Engineer: The target is a DUF1905 domain-containing protein from Chloroflexota: MSEPDNKVFDATVQKEGSFTFVAIPFSPREAWGAKPRYPVTGTINDIAVRGTLGALGKDYFLRLAAAWLRDSGIKPGEKVIVKLSLAEPRLSSSNQE

The starting binder is a nanobody: QVQLQESGGGLVQPGGSLRLSCAASGSFLSLNIMGWYRQTPGNQRELVATIMGTIPLEYADSLKGRFTISRENAENTVYLQMNSLKPEDTAIYYCKYVGFGPRRPSTSYWGQGTQVTVSS

This is the structural model for those sequences.
């Protein structure tokens, strides 16, 4: 099993309505192999973030939850430094309790 | 460049229905959000509904489930089904396209608008 690669990139936090996200400027398929999903972990401006990449066609994005944005203080339009790696999948849906 | 052409507006009685269409043409970014906004004179444009691909993202709370946004996978056309129309829904309805590139600021385009009038 290959180790996850860290990807570091600059991004602008994008927003339309209540949908806030960063666009992914690389191909997850090329970086981490073809997979049905790309769960990721890492940081935005050194603030911990996790999620699963969304996709539309060949383009990917990481949606930023409203609670995360409020707690981080990061605002739409802000330029940020993103560091992401592929998260290890967890198989149990009841793992939180 | 993206061009948007709305259709389906008109005069309808309270309780009636209309289906708005927004045909998009031009050079699309695959990462995009389309949506419907509405505006009355002297007020700001208000979000009605947005969609990414075929998945609705957001509806304005004031609509109470009366409106449905949709898009067919193979179409560059987005629809707004408007049911149980009320006089307060009277407005110009605008289609909006926003394209997102990984290395550029977002690019947005608006249609010319279509008038919806709900009156007896």
């Amino acid at each position: 099993m290959s180790e996850p690669d860290n990807k570091v990139f600059d991004a602008t936090v994008q927003k339309e309505g209540s949908f806030t996200f960063v666009a992914i400027p690389f191909s997850p398929r090329e970086a981490w192999g073809a997979k049905p999903r790309y769960p990721v972990t890492g940081t935005i401006n050194d603030i911990a973030v996790r999620g699963t990449l969304g996709a539309l066609g060949k383009d990917y994005f990481l949606r930023l939850a409203a609670a995360w944005l409020r707690d981080s203080g990061i605002k739409p339009g802000e330029k940020v430094i993103v560091k992401l790696s592929l998260a290890e999948p967890r198989l149990s849906s009841s793992n939180q309790e | 460049q993206v061009q948007l052409q709305e259709s389906g507006g008109g005069l309808v009685q309270p309780g009636g229905s209309l289906r708005l269409s927004c045909a998009a043409s031009g050079s699309f970014l695959s990462l995009n959000i389309m949506g419907w906004y509405r505006q009355t004179p002297g007020n700001q444009r208000e979000l009605v509904a947005t969609i990414m691909g075929t998945i609705p993202l957001e509806y304005a709370d004031s609509l109470k489930g009366r409106f449905t946004i949709s898009r067919e996978n193979a179409e560059n056309t987005v629809y707004l089904q408007m049911n149980s129309l009320k006089p307060e829904d009277t407005a110009i309805y605008y289609c909006k396209y926003v394209g997102f590139g990984p290395r550029r600021p977002s690019t947005s385009y608006w249609g010319q608008g279509t008038q919806v009038t709900v009156s007896s």

Where do they meet?

Analyst: On several target strands and their adjoining loops. All structures and binding effects here are computed, with no experimental measurement behind them. Numbering is sequential along each chain, not an antibody scheme.

In the binder's CDR1, Ser30 hydrogen-bonds to target Asp59, Leu31 rests against target Leu56, Asp59 and Phe61 with a backbone hydrogen bond to Asp59, and Ile33 touches target Glu16 and Phe19. In CDR2, Met52 meets target Phe19 and Phe61, Leu57 leans on that same Phe19, and Glu58 hydrogen-bonds to target Ser18. Target Glu16 also receives a hydrogen bond from framework Tyr37, a salt bridge from CDR3 Lys96 and contact from CDR3 Val98. Further along CDR3, Phe100 lies against target Gln14 and Phe21, and Pro102 against target Pro25.

Engineer: Would you keep a G101V candidate or drop it?

Analyst: Keep it; predicted binding improves, making it the running best. In CDR3, glycine grazes target Gln14 and Ala23, and valine only grazes Gln14, but neighbouring binder Pro102 now settles against Ala23. Valine may help by restricting the loop's shape.

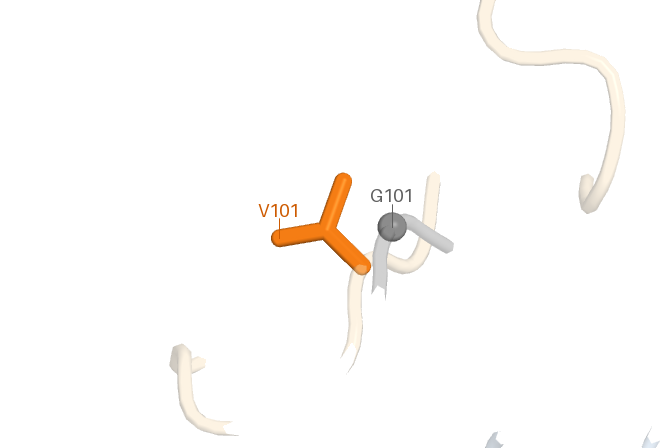
G101V, with the old side chain gray and the new one orange; target residues, otherwise blue, are too distant to be drawn. Each close-up shows one of several predicted models, with close polar atoms joined by dashes; the text follows the consensus of the predictions, so the two can differ.

Engineer: Does L31I/S106K outperform the running best?

Analyst: No, it is predicted to underperform badly. Binder position 31 keeps target Asp59 but trades Leu56 and Phe61 for Phe21 and Ala23. In CDR3, Ser106 only skims target Gln14, whereas lysine hydrogen-bonds to the target's Lys15 backbone and forms a salt bridge with Glu16. Attractive new contacts don't guarantee a better design.

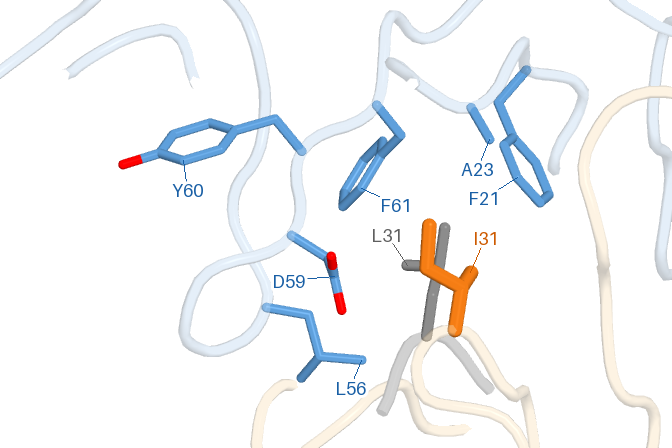
L31I among target Phe21, Ala23, Leu56, Asp59 and Phe61.

Engineer: Is the binder worse after L57W?

Analyst: Yes, its modelled binding is far worse. Leu57 in CDR2 sits against target Phe19, and with tryptophan the binder has no reliable placement. The large ring may not fit where leucine does.

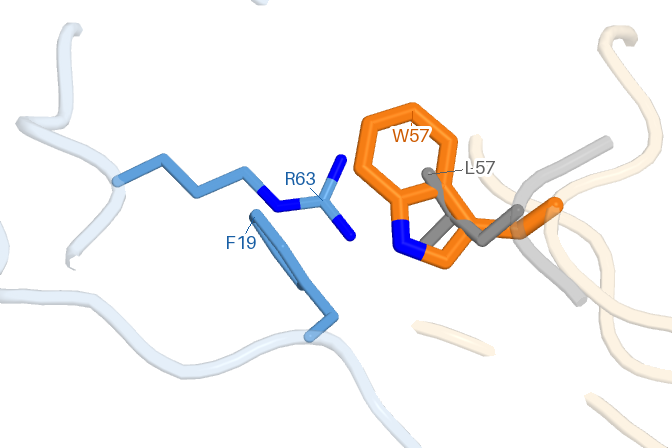
L57W beside target Phe19 and Arg63.

Engineer: Would you keep or drop I33G/G53I?

Analyst: Drop it; predicted binding suffers greatly, and the pose becomes uncertain. Glycine removes the CDR1 side chain touching target Glu16 and Phe19, while isoleucine adds bulk where CDR2 just reaches target Leu56. Either a cavity or crowding could be responsible.

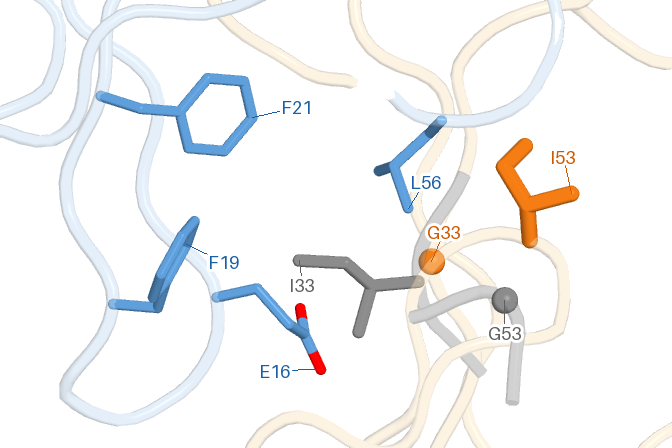
I33G/G53I with target Glu16, Phe19, Phe21 and Leu56.

Engineer: Does L31I alone beat the running best?

Analyst: No, it underperforms in the prediction. The binder's isoleucine retains target Asp59 and reaches Phe21, but gives up Leu56 and Phe61. Branching nearer the backbone apparently suits this patch less, despite the same size. The loss is smaller than with L31I/S106K, suggesting that the lysine adds harm in that pairing.

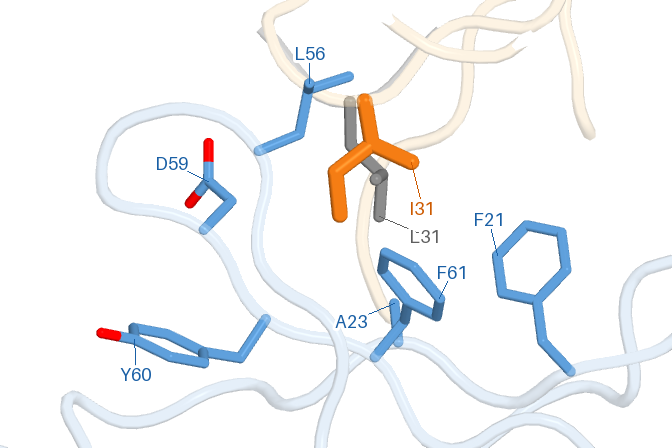
L31I with target Phe21, Leu56, Asp59 and Phe61.

Engineer: Does G53R/K96H leave a worse binder?

Analyst: Yes, it is expected to bind far worse, with no dependable pose. Arginine puts a long, charged chain where CDR2 brushes target Leu56, and the mostly neutral histidine replaces the lysine that pairs with target Glu16. This candidate can't separate the effects.

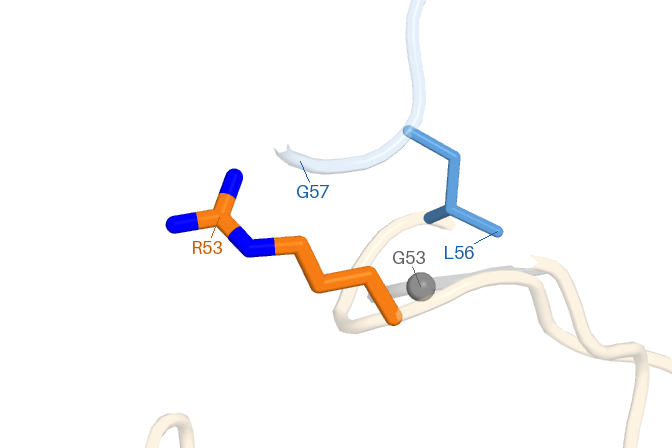
G53R near target Leu56 and Gly57.

Engineer: Is F100D one to keep or drop?

Analyst: Drop it; computed binding falls steeply, and the new contacts can't be assigned. Binder Phe100 lies against target Gln14 and Phe21. Aspartate removes that aromatic surface and may also be repelled by nearby target Glu16.

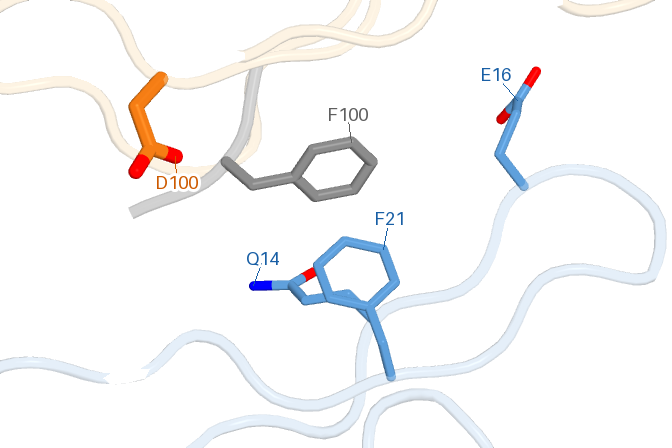
F100D laid onto the earlier pose, with target Gln14, Glu16 and Phe21.

Engineer: Does V98T/S108A outperform the running best?

Analyst: Yes, it is predicted to, and both CDR3 swaps carry forward. Valine merely touches target Glu16, while the similarly shaped threonine hydrogen-bonds to it. Binder Val101 also gains a backbone hydrogen bond to target Gln14. Position 108 has no lasting target contact before or after, so threonine is the more visible explanation, though neither swap is isolated.

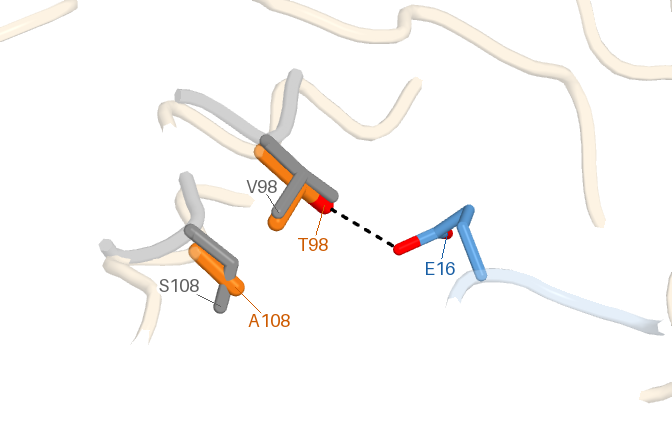
V98T/S108A with target Glu16.

Engineer: Is binding worse after T98D/P102F?

Analyst: Yes, far worse by prediction, and no clear pose emerges. Aspartate would face target Glu16 with a like charge in place of a hydrogen-bond donor. Phenylalanine replaces the compact, rigid proline against target Ala23 and Pro25. Either could unsettle CDR3.

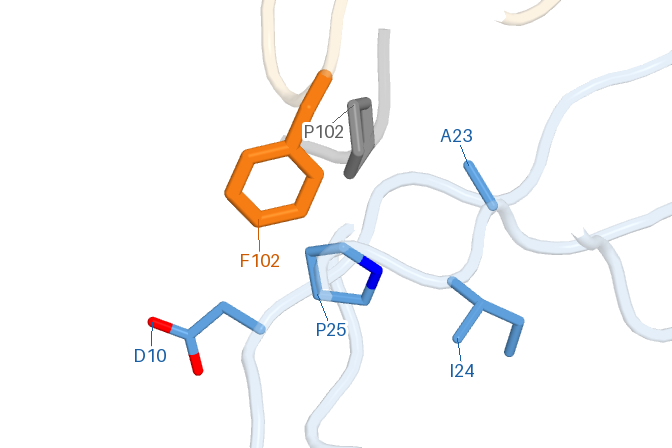
P102F beside target Asp10, Ala23, Ile24 and Pro25.

Engineer: Would you keep S30T/L31K or let it go?

Analyst: Let it go; modelled binding suffers heavily, leaving the placement unresolved. In the running best, binder Ser30 hydrogen-bonds to target Asp59, and binder Leu31 touches target Leu56 and Asp59. Lysine could in principle pair with that aspartate, but losing leucine's fit or adding threonine's methyl may cost more.

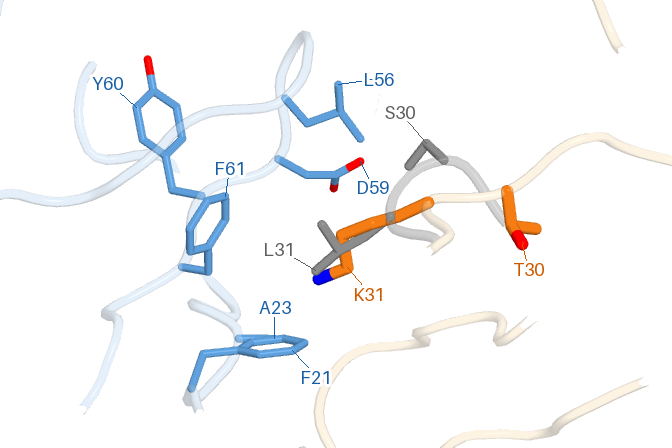
S30T/L31K laid onto the earlier pose, near target Leu56, Asp59 and Phe61.

Engineer: Does L31V/K96Y do better than the running best?

Analyst: No, its predicted binding is much poorer, with no trustworthy pose. Valine shortens the CDR1 side chain reaching target Leu56 and Asp59, and branches early, as isoleucine does. Tyrosine replaces the CDR3 salt bridge to target Glu16 with neutral bulk. Both may contribute.

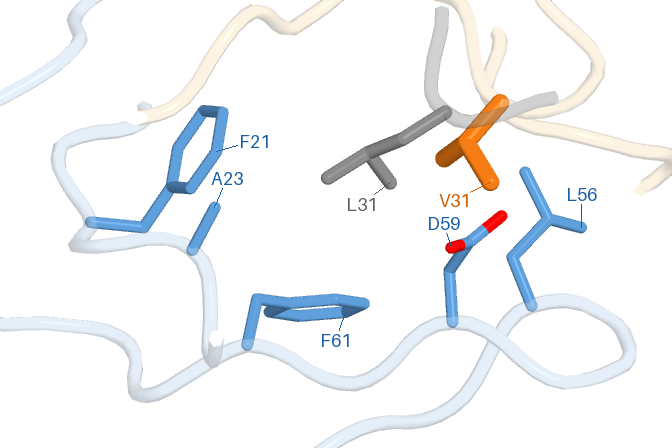
L31V laid onto the earlier pose, with target Phe21, Leu56 and Asp59.

Engineer: Is the M52E/T98L candidate a worse binder?

Analyst: Yes, it is computed to be far worse, and its contacts are uncertain. Binder Met52 lies on target Phe19 and Phe61, an aromatic patch likely to disfavor a buried carboxylate. Leucine at binder position 98 can't supply threonine's side-chain hydrogen bond to target Glu16.

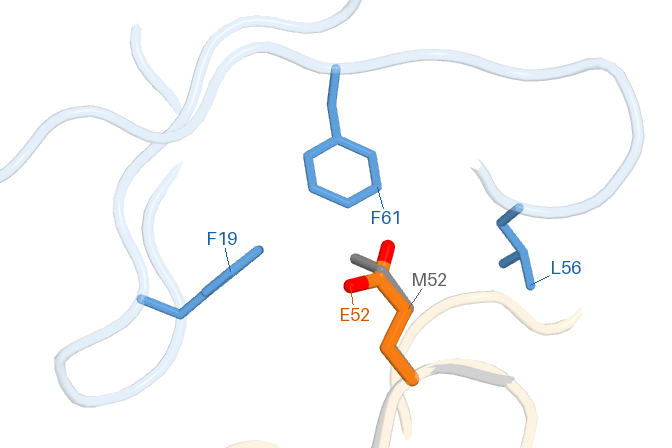
M52E laid onto the earlier pose, with target Phe19, Leu56 and Phe61.

Engineer: Would you keep or drop R104G?

Analyst: Keep it; expected binding improves, and it becomes the running best. Arg104 in CDR3 makes a backbone hydrogen bond to target Gln14. Glycine preserves it and adds backbone bonding to target Thr12. Its flexibility probably lets the main chain lie more comfortably along that strand.

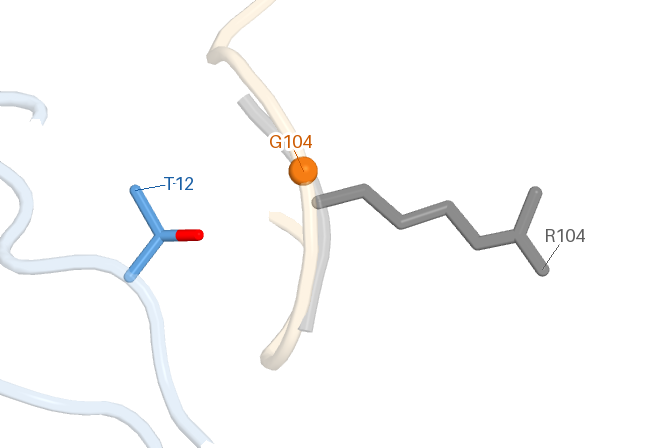
R104G beside target Thr12.

Engineer: Does T98N/R103Y outperform that design?

Analyst: Yes, it binds better in the prediction, and both swaps stay. At binder position 98, asparagine maintains the hydrogen bond to target Glu16. Binder Arg103 touches target Asp10, whereas tyrosine spreads across Asp10, Ala11 and Lys79. The ring's broader contact is a plausible reason, but the gain belongs to the pair.

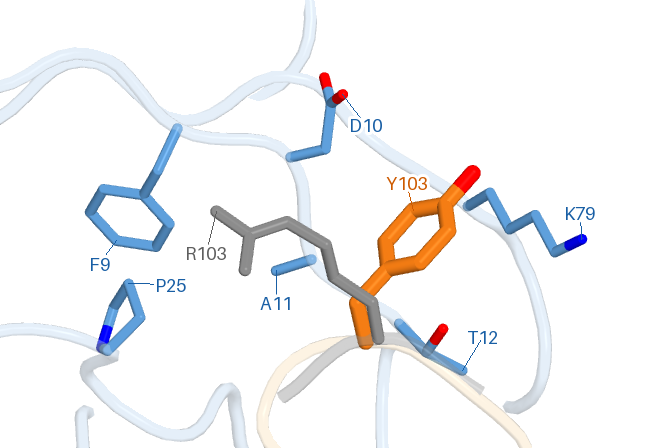
R103Y among target Asp10, Ala11, Thr12 and Lys79.

Engineer: Is the binder worse after K96H alone?

Analyst: No, it is predicted to bind about the same, so the running best keeps Lys96. Histidine exchanges lysine's packing and salt bridge with target Glu16 for a hydrogen bond, which seems sufficient here. That casts suspicion on G53R in the earlier pair, although the surrounding design has since changed.

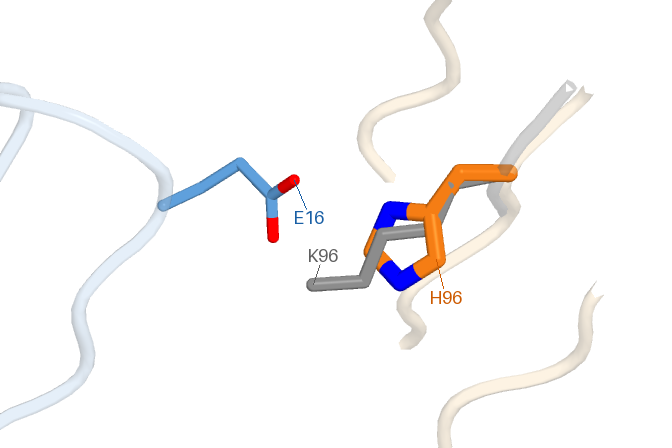
K96H beside target Glu16.

Engineer: Would you keep V101G/G104R or drop it?

Analyst: Drop it; predicted binding suffers severely. Both CDR3 positions return to their starting residues and lose stable target contact, including the backbone hydrogen bonds to Thr12 and Gln14. Binder Tyr103 also leaves target Ala11 and Lys79, and binder Leu31 regaining target Phe61 doesn't compensate. This stretch of loop seems to work as a unit.

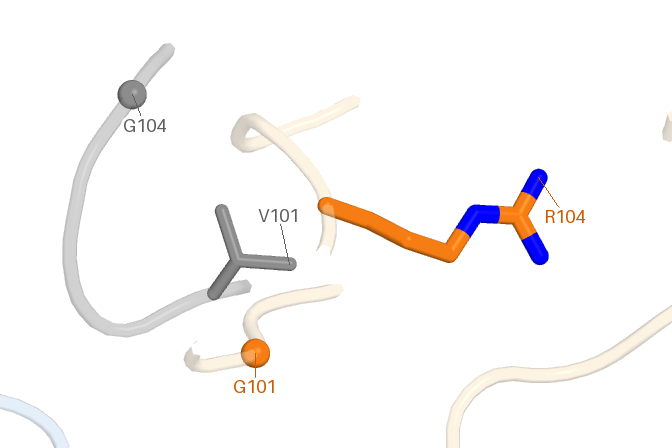
V101G/G104R with the old binder laid onto the new pose and no target residue near enough to draw.

Engineer: Does F100L outperform the running best?

Analyst: No, it falls far behind in modelled binding and has no settled pose. Leucine stays hydrophobic, yet it fares badly, as aspartate does. The likely common cause is losing the flat ring against target Gln14 and Phe21.

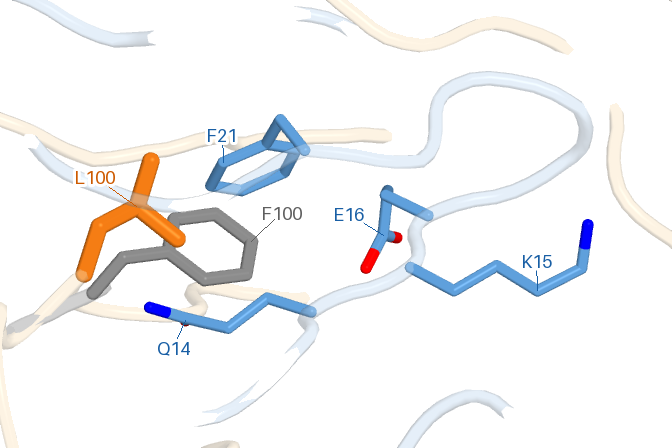
F100L with target Gln14, Lys15, Glu16 and Phe21.

Engineer: Does S30A/E58K make the binder worse?

Analyst: Yes, predicted binding is far worse, and the placement is doubtful. Alanine removes the CDR1 hydroxyl that bonds to target Asp59. Lysine reverses the charge of binder Glu58, which nestles against target Ser18 and hydrogen-bonds to its side chain and backbone. Either loss could matter.

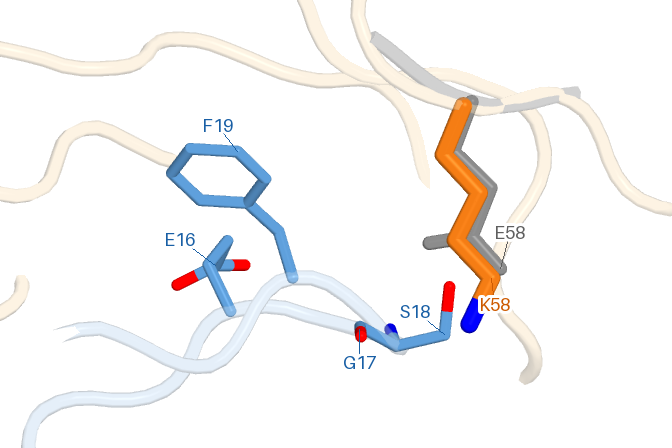
E58K laid onto the earlier pose, with target Glu16, Gly17, Ser18 and Phe19.

Engineer: Would you keep or drop F100D/Y103E?

Analyst: Drop it; computed binding suffers greatly, with no credible pose. Acids replace the CDR3 rings lying on target Gln14 and Phe21 and on target Asp10, Ala11 and Lys79. Glutamate might repel Asp10, but F100D alone is already very damaging in an earlier design, so the share of Y103E is unknown.

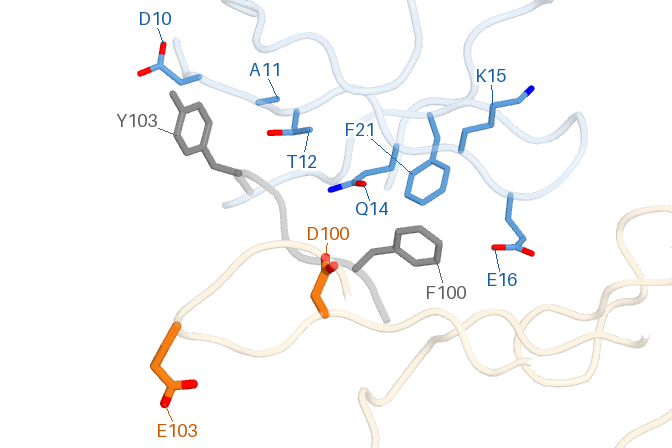
F100D/Y103E laid onto the earlier pose, with target Asp10, Ala11, Gln14 and Phe21.

Engineer: Which design is best overall?

Analyst: The one carrying V98N/G101V/R103Y/R104G/S108A, with a confidently modelled interface and far better predicted binding than the start: QVQLQESGGGLVQPGGSLRLSCAASGSFLSLNIMGWYRQTPGNQRELVATIMGTIPLEYADSLKGRFTISRENAENTVYLQMNSLKPEDTAIYYCKYNGFVPYGPSTAYWGQGTQVTVSS

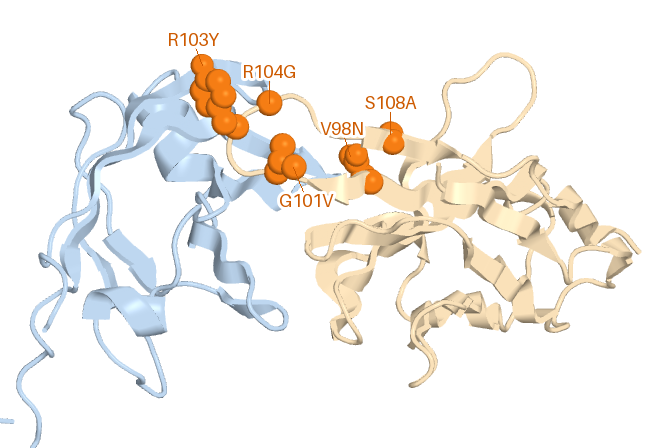
The whole final complex, with the target pale blue, the binder pale orange and side chains that differ from the start as orange spheres.

Engineer: So what does this target want from a binder?

Analyst: The predictions favor a CDR3 whose backbone hydrogen-bonds along target Thr12 and Gln14. Binder Val101, Pro102 and Gly104 all do so in the best design, with the proline also resting on target Ala23 and Pro25. They favor aromatic rings alongside: binder Phe100 against target Gln14 and Phe21, and probably binder Tyr103 across target Asp10, Ala11 and Lys79.

Around target Glu16, they favor hydrogen-bond donors: binder Tyr37, lysine or histidine at 96, and threonine or asparagine at 98. A salt bridge seems optional. The target's Phe19, Leu56 and Phe61 patch suits closely fitting nonpolar side chains, with leucine preferred at binder positions 31 and 57. Binder Ile33 and Met52 complete that cover, and binder Ser30 and Glu58 bond to target Asp59 and Ser18 respectively, though the evidence for these comes only from paired swaps.

The predictions argue against removing the ring at binder position 100, early branching at 31 and extra bulk at 57. Less directly, they also disfavor large residues at binder position 53 and acids facing target Glu16 or the aromatic patch.